# Substitutions in a nanobody against a DUF4138 protein

The target, a DUF4138 domain-containing protein from Bacteroidota (possibly one domain of it): MKNLLLVLCLGIAWSGFTTSQAVSFTLRNESLVAIPLEIPGVMKPNLSPMSNSGVSLEVGQKIFFRHQSKKYLLLEVSKNLEGEKILVNQLIKARKKELGL

The starting nanobody, numbered sequentially along its chain: QVQLQESGGGLVQAGGSLRLSCTVSGRTGAQSVLGWFRQAAGKGREFVAAMLGLLDITYHTDSVKGRFTISKDSAKNTMYLQMNSLKPEDTAVYYCAHKRRLDGVKRPESYDNWGQGTQVTVSS

The predicted pose of the binder on its target:
Amino acid sequence: MKNLLLVLCLGIAWSGFTTSQAVSFTLRNESLVAIPLEIPGVMKPNLSPMSNSGVSLEVGQKIFFRHQSKKYLLLEVSKNLEGEKILVNQLIKARKKELGL
Amino acid sequence: QVQLQESGGGLVQAGGSLRLSCTVSGRTGAQSVLGWFRQAAGKGREFVAAMLGLLDITYHTDSVKGRFTISKDSAKNTMYLQMNSLKPEDTAVYYCAHKRRLDGVKRPESYDNWGQGTQVTVSS
């Protein structure tokens, strides 16, 4: 048993060996318009006006918004988001200003 | 409660450089703004620079663009203002400040917490 597991560890990853780090936080829309977002491989949430939406995402996952049909990075998930409330409408405004949109 | 403490001020000749530090303690929140303001004798507090750390977005007033750089060291909970090519008109007490909302970045009245200030004096 031990020798077989040692050989498997050298050639393949253990099925129970994961480095995933889930982060739970809130996406808030403080505007009067719905905010569609895209989280590739996970979901495409549509944040209702004046709403809070709880999410649980992995560190390194990216959240995108659209402006004039083009996708732009809003943020990348990191551990510092745990338990936080992110004001998405304000964050989109800040990102657009940075990008010259 | 967020607490802020500035350091690194002093006397410097025109053309010189200084690096100001702002050490932050307490719960700032992931989505917040850290800013630098300055107050010359007999004047109100003037916006200098700010940072939205979550996105690494920075803001500068026009008179310091290209001369001042804002940065952070998250491990030390410290924000910096690197001031190069200093001029006598940069003479002021420099304050760091913190706010949680992203609107009104350049307005001192929108900031929730302030440091005590550090004097920068640029001689001709």

All structures and binding changes described here are computational predictions, not experimental observations.

Variant 1. The nanobody received G to R at position 29 in CDR1 and L to S at position 55 in CDR2, and ranked worse than the starting design, which remained the incumbent. R29 formed a salt bridge with the target's E84, which glycine had only grazed. However, leucine had packed against the target's L91 and R95, whereas the small, polar serine just brushed R95 and E98. Hydrogen bonds from the binder's A30 and D103 also disappeared. These losses may have outweighed the new charge pair.

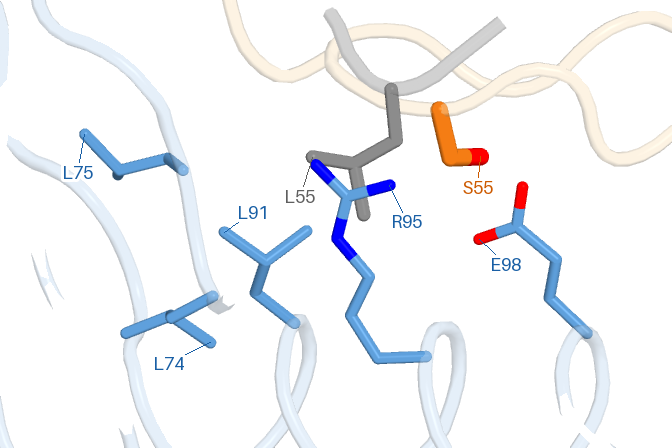
L to S at position 55, with the old side chain gray, the new one orange and target residues, including L91, R95 and E98, blue. The close-ups each come from a single predicted structure, whose polar contacts are dashed; a bond that most other predictions lack is treated as absent in the text.

Variant 2. Y to S at position 59 in CDR2, together with R to K at position 101 in CDR3, was predicted to impair binding severely. The complex could not be modelled reliably. R101 had formed a salt bridge with the target's E30, and Y59 had lightly touched its A94 and K97. Lysine keeps the charge but lacks arginine's reach and broad hydrogen-bonding group, while serine removes an aromatic ring. Either could have mattered.

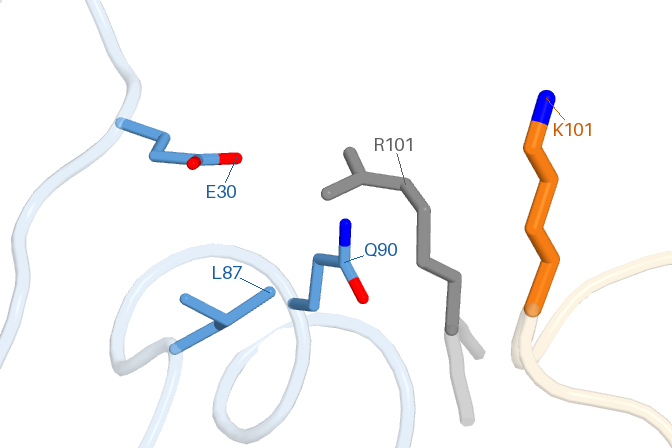
R to K at position 101, with the target's E30, L87 and Q90.

Variant 3. A lone substitution, L to G at position 54 in CDR2, ranked far worse. L54 had rested against L91, on a target helix, and without it no dependable binding arrangement emerged. Glycine removes the hydrophobic side chain and loosens the backbone, so lost packing and a floppier loop were both plausible causes.

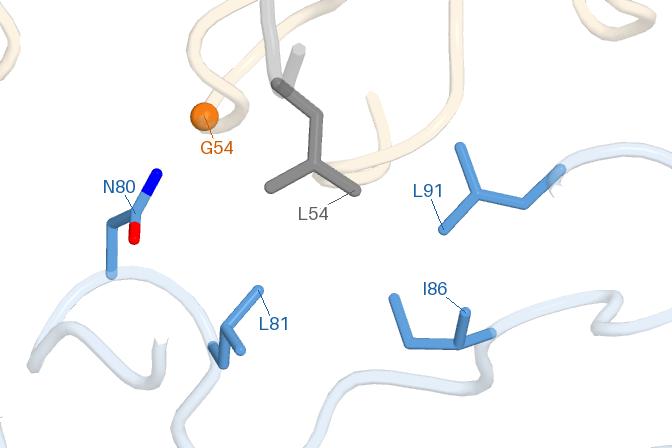
L to G at position 54, with the target's L81, I86 and L91.

Variant 4. With D to G at position 103 in CDR3, the nanobody was expected to be a weaker binder. Aspartate had hydrogen-bonded to the target's Q90, which glycine hardly reached. Elsewhere, the binder's R101 gained packing on the target's L87, while the binder's A30 lost contact with N80. The missing hydrogen bond or added flexibility could account for the decline.

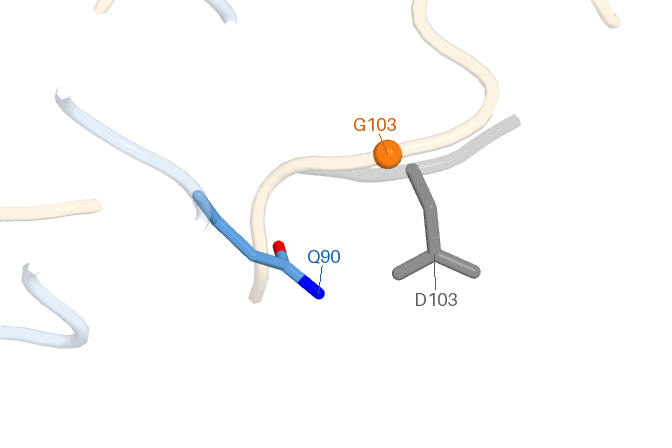
D to G at position 103, beside the target's Q90.

Variant 5. Pairing Q to L at position 31 in CDR1 with P to A at position 108 in CDR3 was predicted to diminish binding sharply. The binder's placement became uncertain. Q31 had packed on the target's I86, L87 and L91 and hydrogen-bonded to the backbone of L87, a bond that leucine's side chain cannot make. P108 had no lasting target contact, although proline may have helped shape its loop.

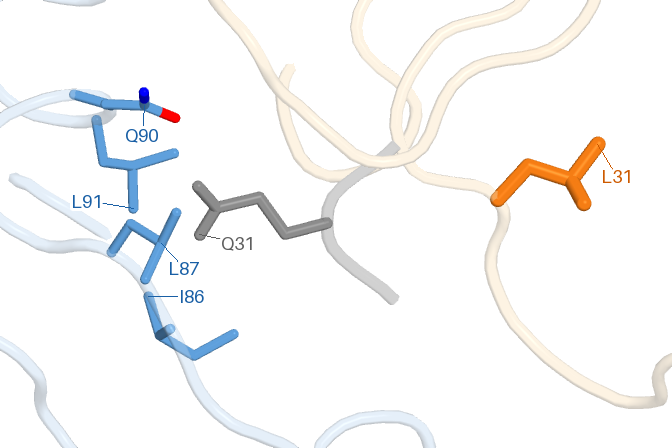
Q to L at position 31, overlaid on the earlier design's pose, with the target's I86, L87 and L91.

Variant 6. A to Y at position 30 in CDR1 and L to D at position 55 ranked worse. Tyrosine kept alanine's packing on the target's N80, L81 and E84 and reached I86, but the backbone hydrogen bond to E84 was gone. D55 traded leucine's packing for a salt bridge with the target's R95, which also brought it near the negatively charged E98. That repulsion may have offset the attraction.

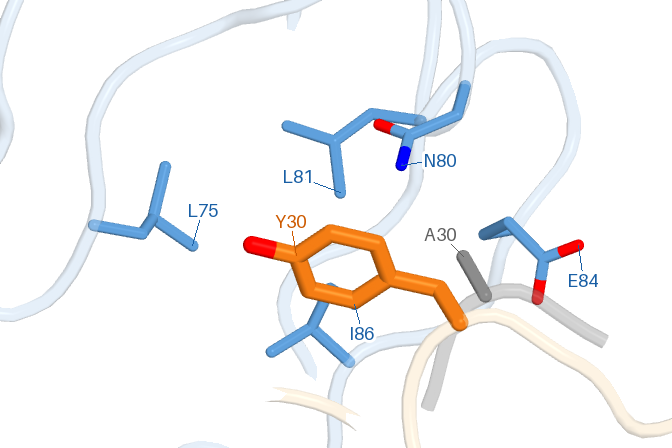
A to Y at position 30, with the target's N80, L81, E84 and I86.

Variant 7. I to Y at position 57 in CDR2, combined with D to N at position 103, was expected to give a much weaker binder. No trustworthy complex was obtained. I57 had lain against the target's helical residues A94 and E98, where tyrosine might have been too bulky. Asparagine could in principle have kept D103's hydrogen bond to the target's Q90, though without the charge.

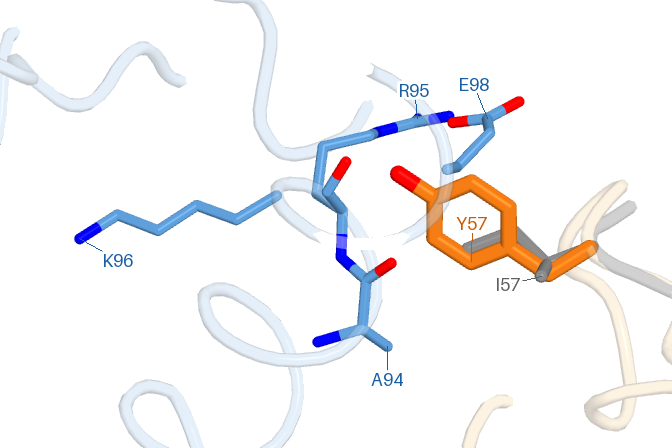
I to Y at position 57, overlaid on the earlier design's pose, with the target's A94, R95 and E98.

Variant 8. This variant carried I to F at position 57 and Y to F at position 59, and it ranked far worse. Its position on the target was unresolved. Y59, which only skimmed the target's A94 and K97, lost just a hydroxyl group. A rigid ring again replacing the compact I57 beside the target's A94 and E98 seemed the likelier problem, though it was not tested alone.

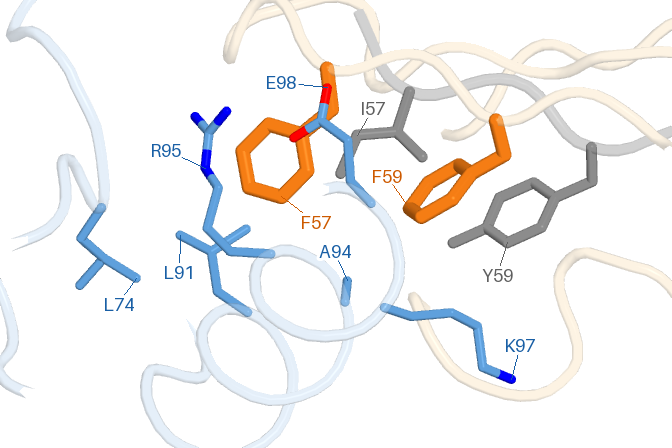
I to F at position 57 and Y to F at position 59, with the target's A94, K97 and E98.

Variant 9. Within CDR3, L to F at position 102 and R to G at position 107 were predicted to impair binding greatly. No reliable complex resulted. L102 had packed on the target's Q90 and L91, with a backbone hydrogen bond to Q90, while R107 had no steady contact. The larger ring might have fitted poorly, or glycine might have unsettled the loop.

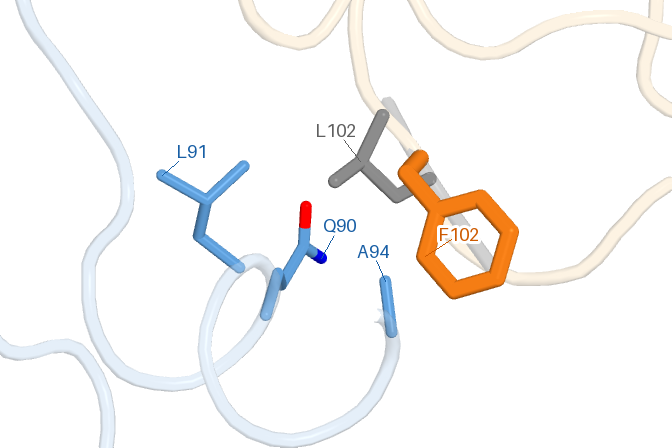
L to F at position 102, overlaid on the earlier design's pose, with the target's Q90, L91 and A94.

Variant 10. Q to L at position 31, now with L to W at position 54, ranked far worse. The prediction did not settle on a binding mode. Both original residues had packed on the target's L91. Leucine at 31 again removed the amide that bonded to the target's L87 backbone, and tryptophan may have crowded the space that L54 had filled.

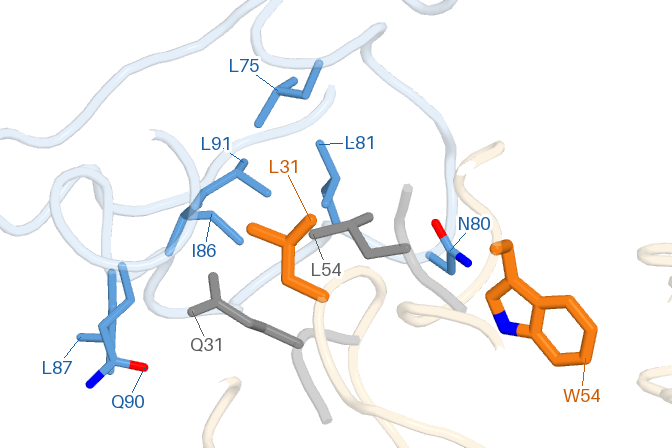
Q to L at position 31 and L to W at position 54, with the target's I86, L87 and L91.

Variant 11. A to S at position 30 plus L to I at position 102 was predicted to diminish binding drastically. The interface could not be defined with confidence. Serine added polarity where alanine had met the target's N80, L81 and E84, and isoleucine moved a branch nearer the backbone where leucine had met Q90 and L91. These contacts did not readily explain so large an effect from such modest changes.

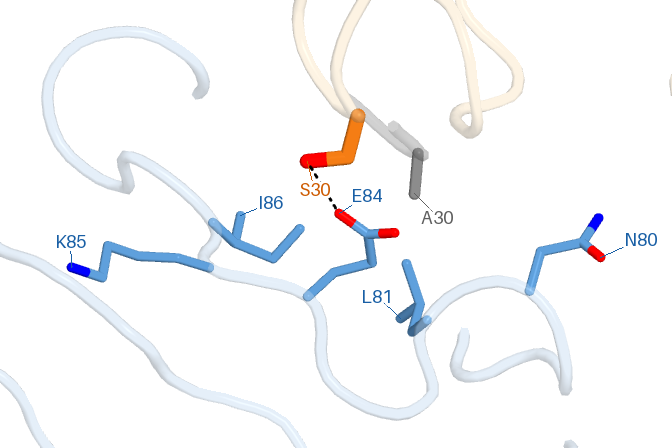
A to S at position 30, with the target's N80, L81 and E84.

Variant 12. G to R at position 29 and L to M at position 34, both in CDR1, were predicted to improve binding, and this variant became the incumbent. Where glycine had grazed the target's E84, arginine hydrogen-bonded to the backbone of K85, in a target strand. Neither residue at 34 steadily touched the target. The binder lost R101's salt bridge and the hydrogen bonds from L102 and D103 to the target's Q90, so contacts explained the gain only partly.

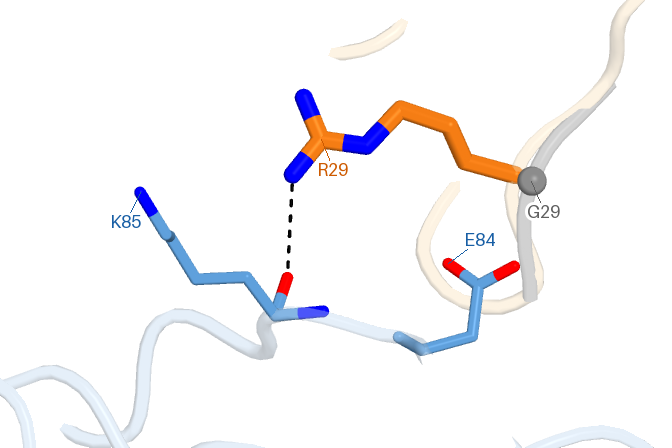
G to R at position 29, with the target's E84 and K85.

Variant 13. Reverting R to G at position 29 while making I to L at position 57 ranked worse than the new incumbent. The bond to the target's K85 vanished, as did the binder's L54 contact with L81. L57 packed on the target's A94 as well as E98, and the binder's R27 and R101 gained salt bridges to E84 and E30, respectively. The result was consistent with a useful role for R29, without isolating it.

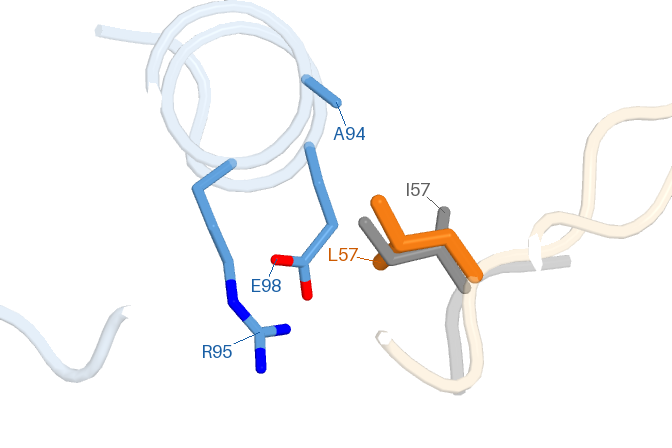
I to L at position 57, with the target's A94, R95 and E98.

Variant 14. A to T at position 30 and I to K at position 57 were expected to make a weaker binder. Threonine added hydrogen bonds to the target's E84 and N80 backbone. Lysine packed on the target's E98, as isoleucine had, but formed no salt bridge. Meanwhile, the binder's Q31 lost its packing on the target's L91, and L55 lost a backbone hydrogen bond to R95. The new polar contacts apparently did not compensate.

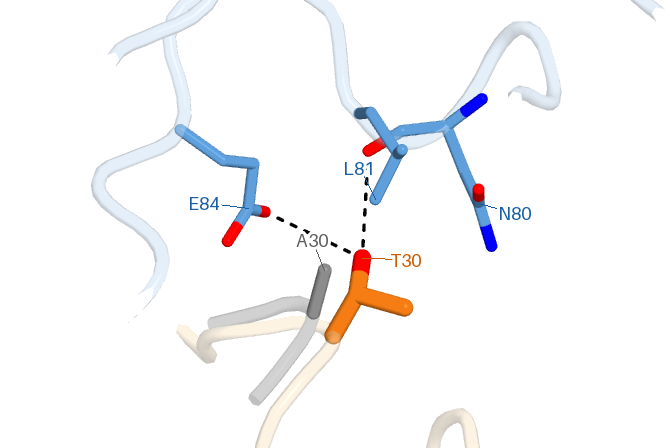
A to T at position 30, with the target's N80, L81 and E84.

Variant 15. Two CDR2 substitutions, L to E at position 55 and I to F at position 57, ranked far worse. No convincing bound structure emerged. Glutamate replaced a hydrophobic residue that had packed on the target's L91 and R95, and it risked repulsion from the target's E98. Phenylalanine brought a ring back to the spot where isoleucine had rested on E98.

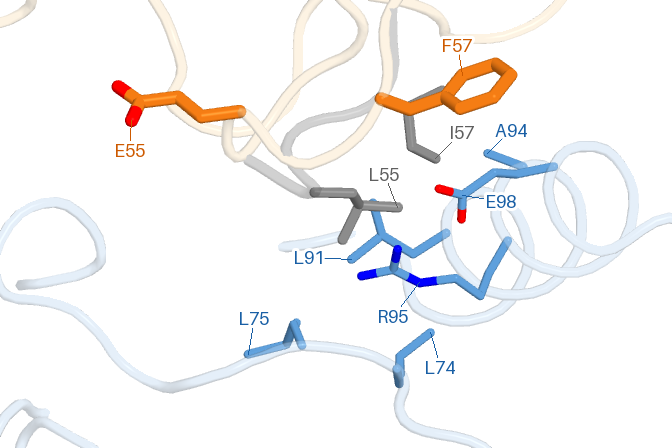
L to E at position 55 and I to F at position 57, overlaid on the earlier design's pose, with the target's L91, R95 and E98.

Variant 16. On its own, G to P at position 53 in CDR2 was predicted to boost binding, and it was carried forward. Neither residue made steady target contact. Proline restricts the backbone, so it may have held the neighboring L54 and L55 in a favorable shape. The binder's Q31 gained packing on the target's I86 and L102 regained its backbone bond to Q90, although A30 lost its bond to E84.

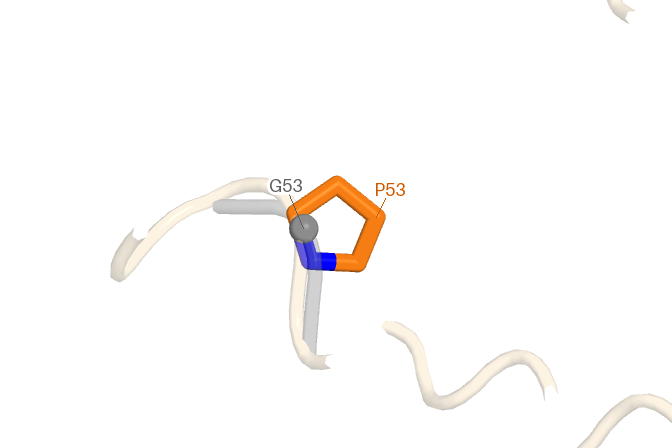
G to P at position 53, with no target residue near enough to be drawn.

Variant 17. S to N at position 32 in CDR1 and L to F at position 102 ranked better, giving a new incumbent. Phenylalanine preserved leucine's contacts with the target's Q90 and L91 and extended to A94, plausibly covering more of the helix. Position 32 made no steady target contact before or after. The binder's A30 recovered its bond to the target's E84, and L54 took over from Q31 in packing on I86. The earlier result with F102 may therefore have reflected the accompanying G107 or the different background.

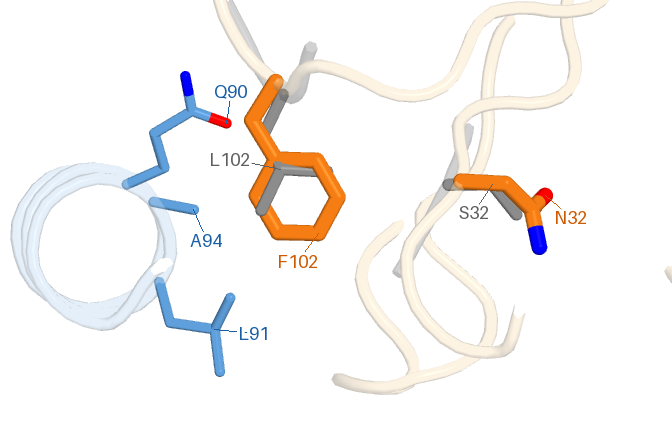
L to F at position 102 and S to N at position 32, with the target's Q90, L91 and A94.

Variant 18. A to I at position 30, with L to Q at position 55, was predicted to impair binding. Isoleucine added packing on the target's L81. Glutamine still packed on the target's L91 and hydrogen-bonded to its backbone, but gave up leucine's contacts with R95. The binder's Q31, L54 and I57 also lost contacts, suggesting a looser fit overall.

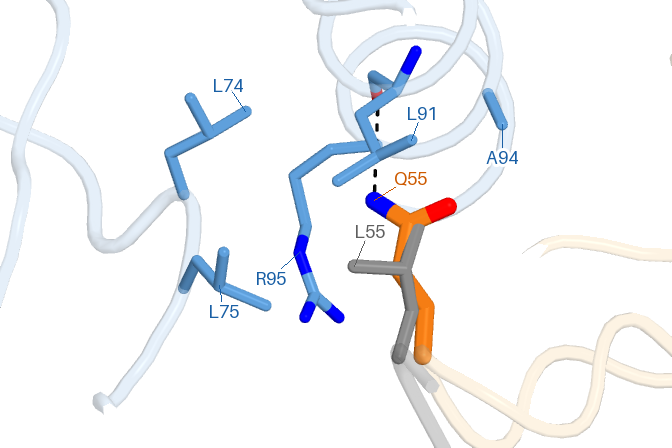
L to Q at position 55, with the target's L91, A94 and R95.

Variant 19. With L to W at position 55 and I to D at position 57, the nanobody was expected to be a far weaker binder. It could not be placed reliably on the target. Tryptophan may have been too large for leucine's site against the target's L91 and R95. Aspartate put a negative charge where isoleucine had packed on A94, R95 and the acidic E98.

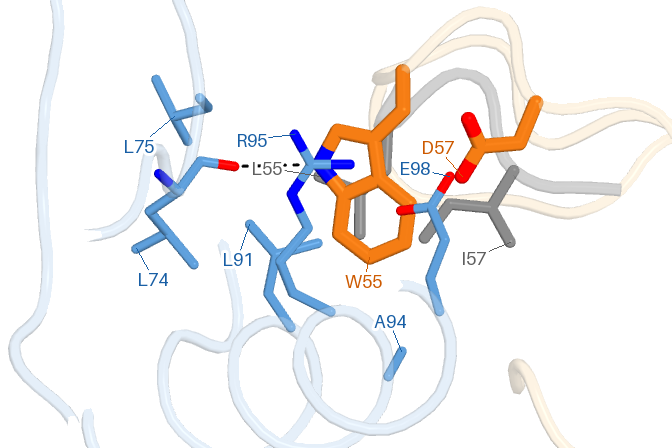
L to W at position 55 and I to D at position 57, with the target's L91, R95 and E98.

The best design was variant 17, which ranked far better than the start and had a confidently predicted interface. It carried G to R at position 29, S to N at 32, L to M at 34, G to P at 53 and L to F at 102.

Its sequence: QVQLQESGGGLVQAGGSLRLSCTVSGRTRAQNVMGWFRQAAGKGREFVAAMLPLLDITYHTDSVKGRFTISKDSAKNTMYLQMNSLKPEDTAVYYCAHKRRFDGVKRPESYDNWGQGTQVTVSS

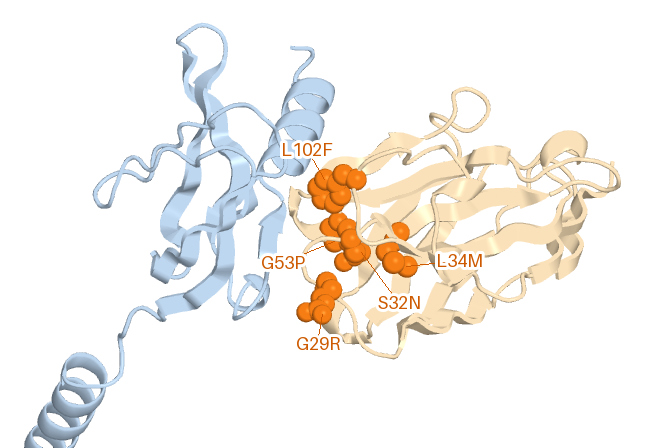
The final complex, with the target pale blue, the binder pale orange and side chains that differ from the start as orange spheres.

The predictions favored a binder that covered the target's helix from Q90 to E98 with well-fitting hydrophobic side chains: leucines at 54 and 55 and phenylalanine at 102 around the target's L91, and isoleucine at 57 against A94, R95 and E98. Proline at binder position 53 helped without steady target contact, perhaps by stiffening CDR2.

Around that core, the preferred binder had arginine at 29 and a small alanine at 30 beside the target's E84, glutamine at 31 to hydrogen-bond with the L87 backbone and Q90, and arginine at 101 to pair with the target's E30.

The predictions argued against glycine at binder positions 54 and 103. Variants with polar or acidic residues at 55, aromatic or charged residues at 57, leucine at 31, or tryptophan at 54 or 55 also ranked worse, although these substitutions always came in pairs. New salt bridges and hydrogen bonds were not enough when packing on the target helix was lost.